User: The target is a transposase from Alphaproteobacteria: MKASRFTEAQKAFVLKQGEEGTPVAEICRKAGISQATYFNWKKRYGGLLPDEMRRLKALEDENARLKKIVADLTLDREMLQDVIRRKL

The starting design is a 94-residue minibinder: GPPPKRPVTPEELDLIRAKMVGNSDFLEEMEERVDAILEREGLDKGDQDLRDAKFREALEEKFEEAGMTERLAARNIDLDDVLDALEEEFLGEQ

Modelled complex:
Amino acid sequence: MKASRFTEAQKAFVLKQGEEGTPVAEICRKAGISQATYFNWKKRYGGLLPDEMRRLKALEDENARLKKIVADLTLDREMLQDVIRRKL
Amino acid sequence: GPPPKRPVTPEELDLIRAKMVGNSDFLEEMEERVDAILEREGLDKGDQDLRDAKFREALEEKFEEAGMTERLAARNIDLDDVLDALEEEFLGEQ
């Protein structure tokens, strides 16, 4: 089970540097992230206060957990059906 | 011979994405995986081109660890088709 090493405060700090004009390449090098990750954070969280970021992340995590459960059940069911068909 | 591999369907890709990607924690996990690959190979972890180049290898490791590589093979789904789609989603746009 993998957990993020980036706290919401760290993400807010990174995005604030960009709002204050620090070049994105410099931000990413110092934070040890790709520019793709920076722009995904900006797209998802840009303009949010830290409390709003925490709430959004909590809702996104709950949604993702539910979707993952559905996907796991669907994929497992299809795999079992394939096995049964091949054995018959 | 072995059955030919087929492209992933959009419905199948949605299920795979839901299982393997999920929320924003995915990219942060991928950064950790890329860190590990670069460190293991003695490469500069701050090099942005290297980080992008190792993204696919990190994704392959994640798929293998989850058993998804084996699941896709059992259904004759082209793994590269899935990985291409995910890589484009996360690296192809700014």

Where is the site?

Reply: It spans the target's N-terminal loop around S4, the region from C28 to R44, and a helical stretch from K57 to D82. Structures and outcomes alike come from a model's prediction of the interface, with nothing measured in a lab. Each step edits the baseline, the best binder so far.

User: What do A to T at position 18, in helix 1, and E to P at position 32, in helix 2, do?

Reply: Predicted binding is essentially unchanged. Neither this variant nor the start is placed confidently on the target, so there are no contacts to compare. The start remains the baseline.

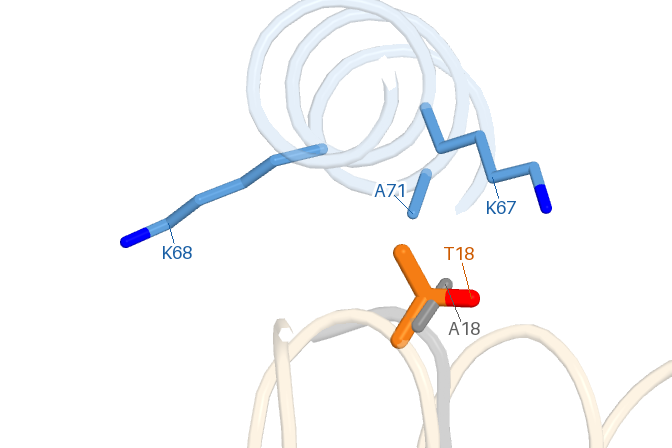
A to T at position 18 with target K67, K68 and A71; the old side chain is gray, the new orange and the target's residues blue. Here and below, any dashes link polar atoms that lie close in one sampled model; only those that persist from model to model count as bonds in the text.

User: And N to D at position 23, in a loop?

Reply: This is a better predicted binder and becomes the baseline. It now has a confident placement, with D23 forming a salt bridge to target K68. The added negative charge may help locate the binder.

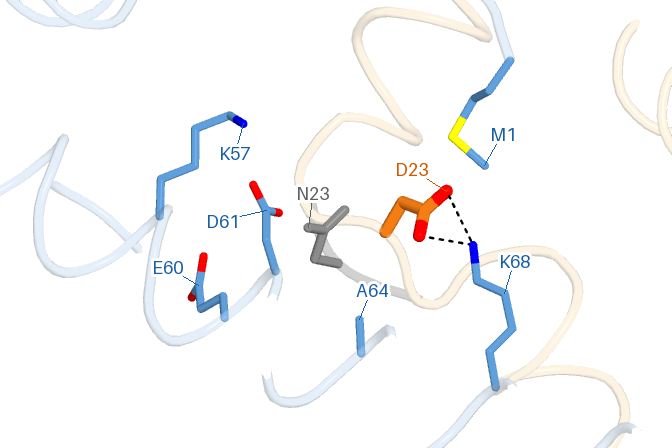
N to D at position 23, with target D61, A64 and K68.

User: What about E to D at position 31, in helix 2?

Reply: The modelled interaction gets much stronger, and D31 is carried forward. Both acids hydrogen-bond to target S34 and T37, but the shorter one may draw the helix closer. Binder L27 gains contacts with target A36 and T37, and binder D25 with the backbone of target S4, although some others, including the D23 salt bridge, go.

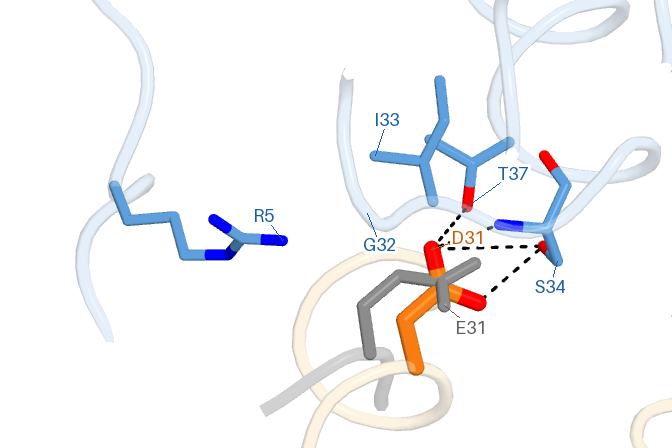
E to D at position 31, with target I33, S34 and T37.

User: R to W at position 75, in helix 4?

Reply: Predicted binding stays about level, so the baseline stands. A salt bridge and hydrogen bond to target E78 go, while the ring lies against target L75 and E78, perhaps an even trade.

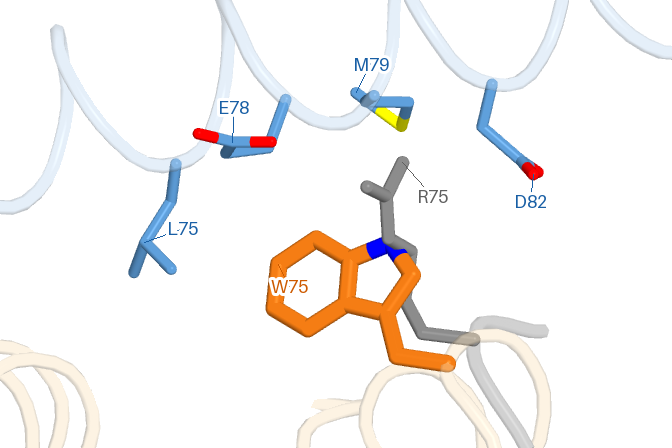
R to W at position 75, with target L75, E78 and M79.

User: How does D to N at loop position 44 fare?

Reply: Predicted binding is reduced. The neutral amide cannot keep the salt bridge to target R29, and nearby binder G46 and Q48 lose hydrogen bonds, suggesting that the charge anchors this loop.

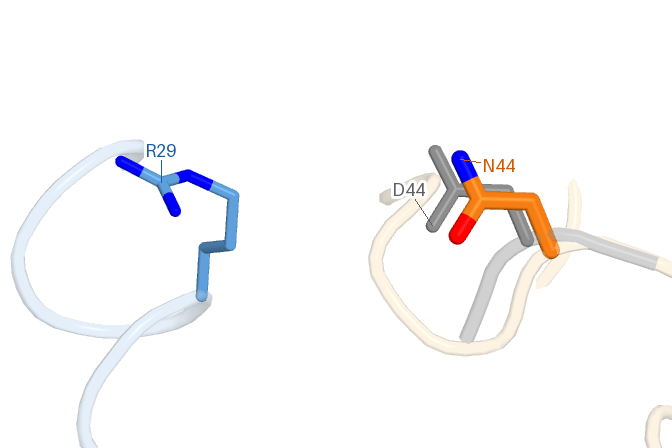
D to N at position 44, with target R29.

User: E to Q at position 28, in helix 2, with R to V at position 75?

Reply: That is a much poorer predicted binder. Q28 still touches target S4 and W41, but loses the salt bridge to K11 and hydrogen bonds to W41 and the R5 backbone. V75 leaves target E78 for M79 and D82. Losing the acid is a plausible cause, though this step cannot separate the edits.

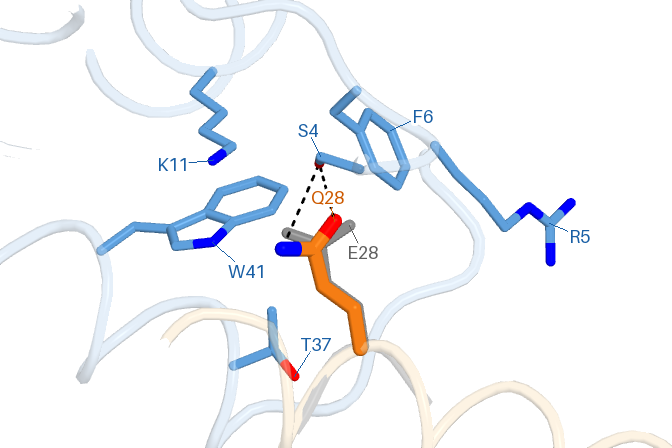
E to Q at position 28, with target S4, K11 and W41.

User: L to Y at position 27, also in helix 2?

Reply: Predicted binding is about the same, and L27 stays. Tyrosine rests on target A36, T37 and N40 as leucine does and keeps the backbone hydrogen bond to T37, so there seems to be room for a larger residue.

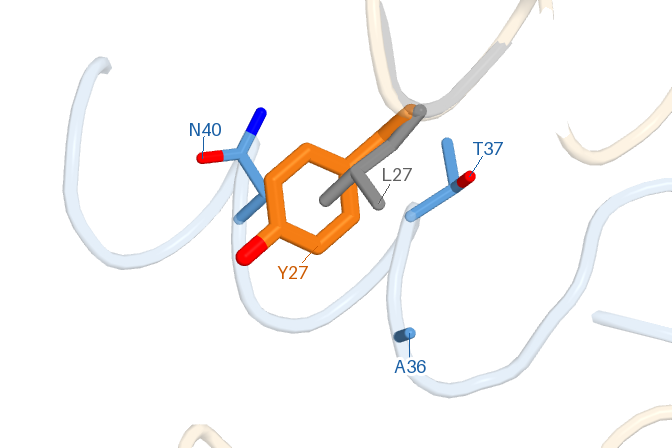
L to Y at position 27, with target A36, T37 and N40.

User: What happens with G to W at loop position 46?

Reply: The modelled interaction gets weaker. Tryptophan lies against target R29 and G32, but glycine's backbone hydrogen bond to R29 disappears, as does binder D44's salt bridge. The bulk probably distorts the loop.

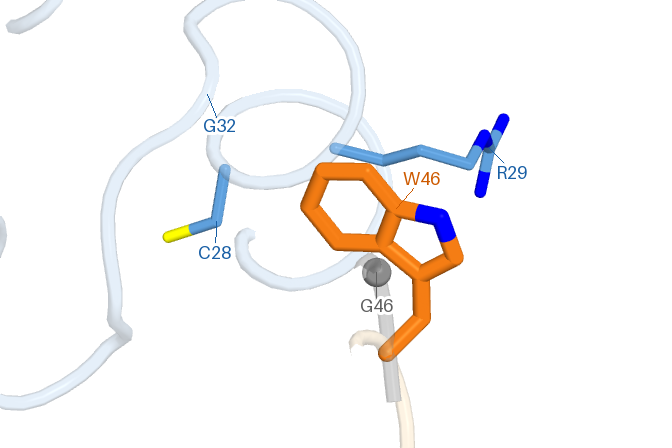
G to W at position 46, with target C28, R29 and G32.

User: D to N at loop position 25, plus E to V at position 28?

Reply: Predicted binding falls sharply, and the binder has no reliable placement. In the baseline, these acids pair with target K57 and K11 respectively. Removing both charges may be the cause, but each edit's share is unknown.

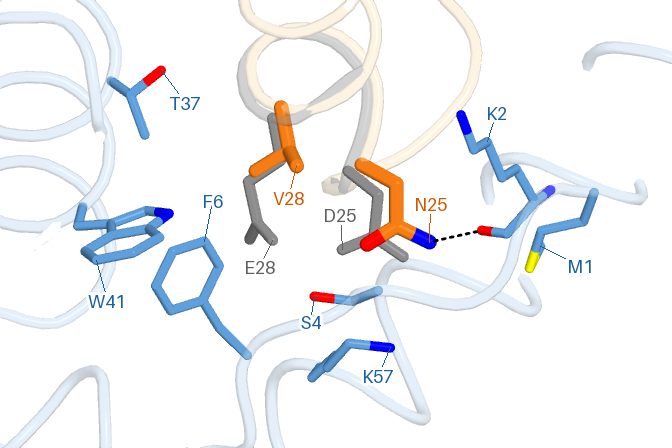
D to N at position 25 and E to V at position 28, with target S4, W41 and K57.

User: L to M at position 27, with E to K at position 28?

Reply: This variant is a far poorer predicted binder, and its position on the target is uncertain. Lysine puts a positive charge where E28 meets target K11, so repulsion is plausible, though methionine may contribute too.

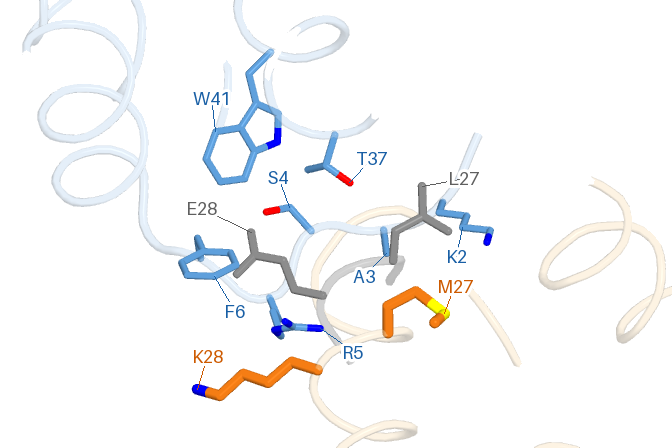
L to M at position 27 and E to K at position 28, with target S4, T37 and W41.

User: And D to I at loop position 47?

Reply: Predicted binding is greatly reduced. D47 only grazes target R29 and isoleucine makes no lasting contact, so direct contacts explain little. Binder D44 and G46 both lose their hold on R29, which suggests that D47 supports the loop's shape.

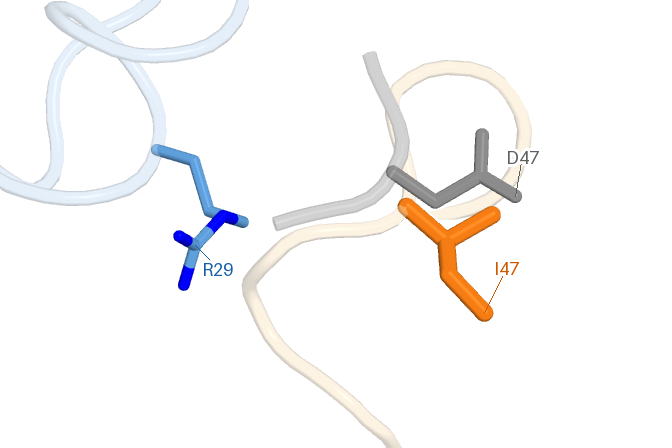
D to I at position 47, with target R29.

User: What does L to V at position 27 do?

Reply: It weakens the modelled interaction. Valine keeps target T37 and N40 but no longer reaches A36, which leucine and tyrosine both touch. Binder D44, G46 and Q48 also lose polar contacts, so the shorter, branched side chain may shift how the binder sits.

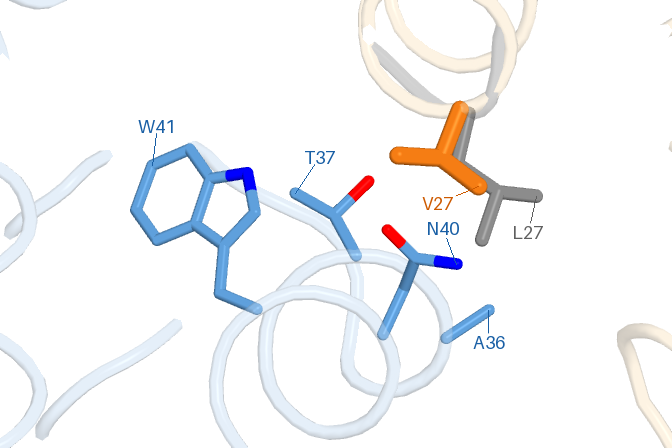
L to V at position 27, with target A36, T37 and N40.

User: D to G at position 25?

Reply: The modelled interaction gets much weaker. Aspartate hydrogen-bonds to the backbone of target S4 and pairs with K57, whereas glycine holds no steady contact. Linking those parts of the target apparently outweighs sitting near the like charge of its D61.

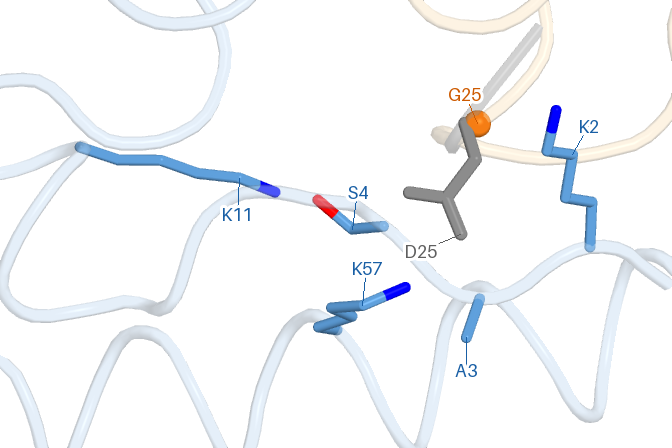
D to G at position 25, with target S4 and K57.

User: K to S at position 19, in helix 1, with D to E at position 31?

Reply: Predicted binding drops steeply. S19 replaces a salt bridge to target D72 with hydrogen bonds to D72 and K68. E31 touches more of the target, yet binder D25 and L27 lose the contacts that arrive with D31. That fits the earlier step at position 31, though serine may add to the cost.

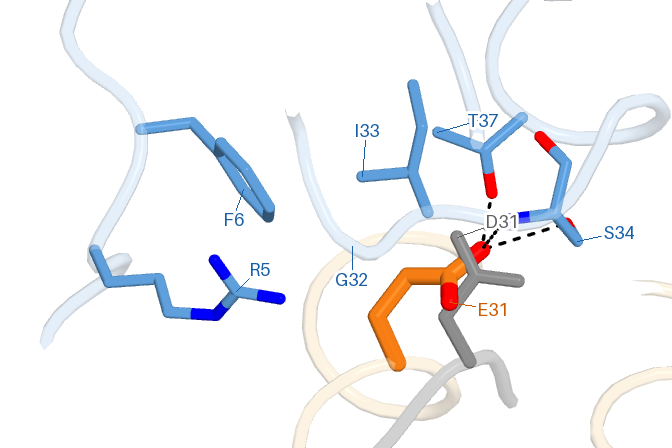
D to E at position 31, with target F6, S34 and T37.

User: S to D at loop position 24, with L to P at position 27?

Reply: The result is a much poorer predicted binder that cannot be placed with confidence. S24 hydrogen-bonds to target K57 and D61, and an acid there could repel D61. Proline could disturb helix 2, so either edit may be responsible.

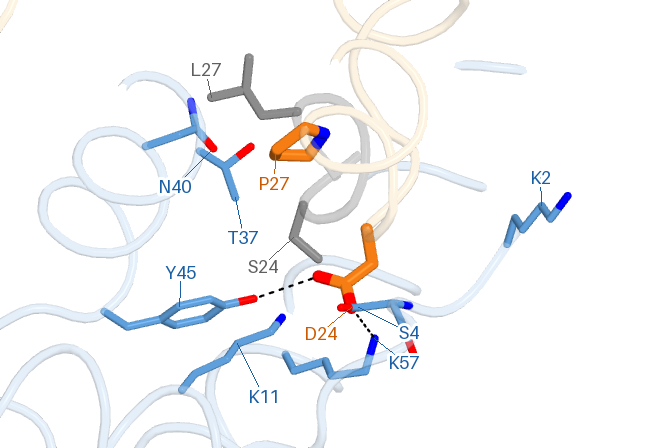
S to D at position 24 and L to P at position 27, with target T37, N40 and K57.

User: Q to V at position 48, in helix 3?

Reply: Predicted binding is much reduced, with no dependable placement. Glutamine rests against target S34 and Q35 and hydrogen-bonds to the backbone of I33 and Q35. Valine's side chain cannot make such bonds, which likely explains the loss.

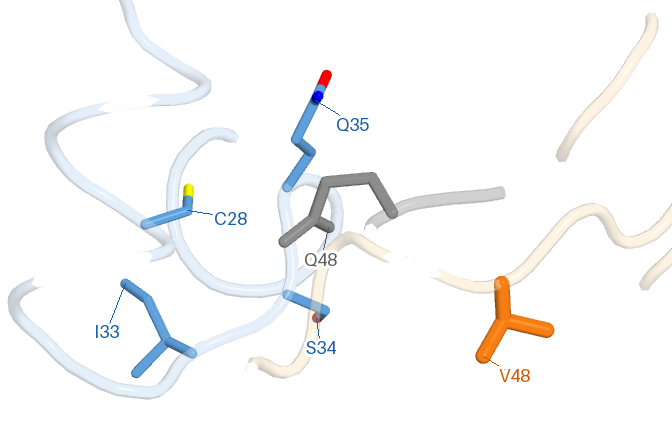
Q to V at position 48, laid onto the baseline's pose, with target I33, S34 and Q35.

User: R to L at position 75, with Q to M at position 94, the C-terminus?

Reply: Predicted binding is improved, and both edits join the baseline. Binder L75 gives up the salt bridge to target E78 and nestles against E78 and M79, while M94 moves from target Q35 to F39. Binder D23 and R71 gain salt bridges to target K68 and D72 respectively. Added nonpolar contact may help, but neither edit can be credited alone.

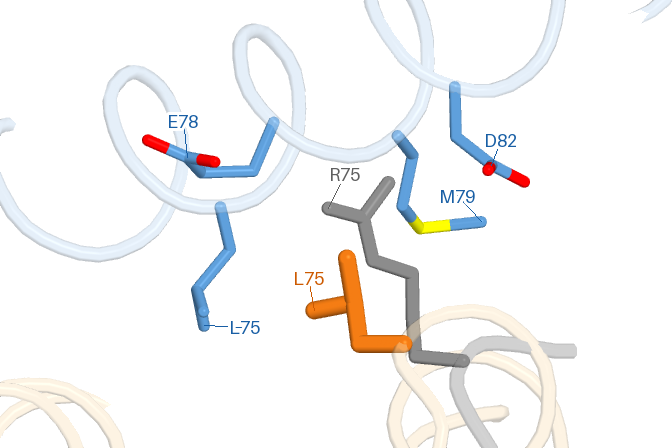
R to L at position 75, with target L75, E78 and M79.

User: Which design ranks highest overall?

Reply: That one, a far better predicted binder than the start, carrying D23, D31, L75 and M94: GPPPKRPVTPEELDLIRAKMVGDSDFLEEMDERVDAILEREGLDKGDQDLRDAKFREALEEKFEEAGMTERLAALNIDLDDVLDALEEEFLGEM

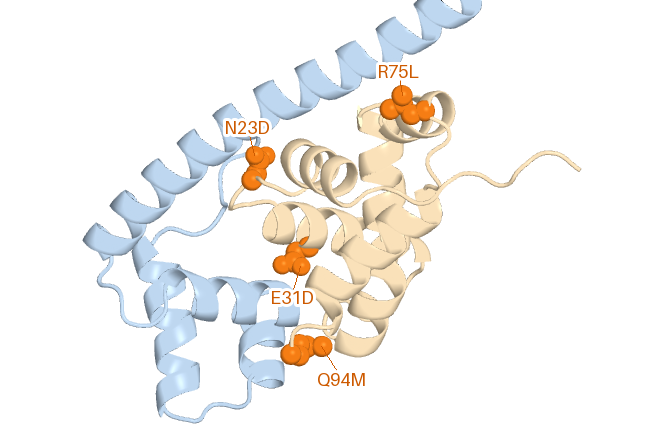
The final complex, with the target pale blue, the binder pale orange and side chains that differ from the start as orange spheres.

User: So what does this target want from a binder?

Reply: The predictions favor acids at binder positions 23, 25, 28 and 44, facing target K68, K57, K11 and R29 respectively, although position 28 is only edited alongside others. They favor the short aspartate at 31 for target S34 and T37, and glutamine at 48 to bond with the target backbone.

Position 27 appears to need a side chain long enough to reach target A36, such as leucine or tyrosine. Leucine at 75 and methionine at 94 are favored as a pair, near target M79 and F39. Along the target's C-terminal helix, binder L15 and M68 supply nonpolar contact, while K19 and R71 pair with its acids.

The predictions argue against removing the interface acids, lengthening D31, putting valine at 27 or 48, or placing bulky nonpolar residues at 46 and 47, where even a residue with little contact may hold the loop in shape.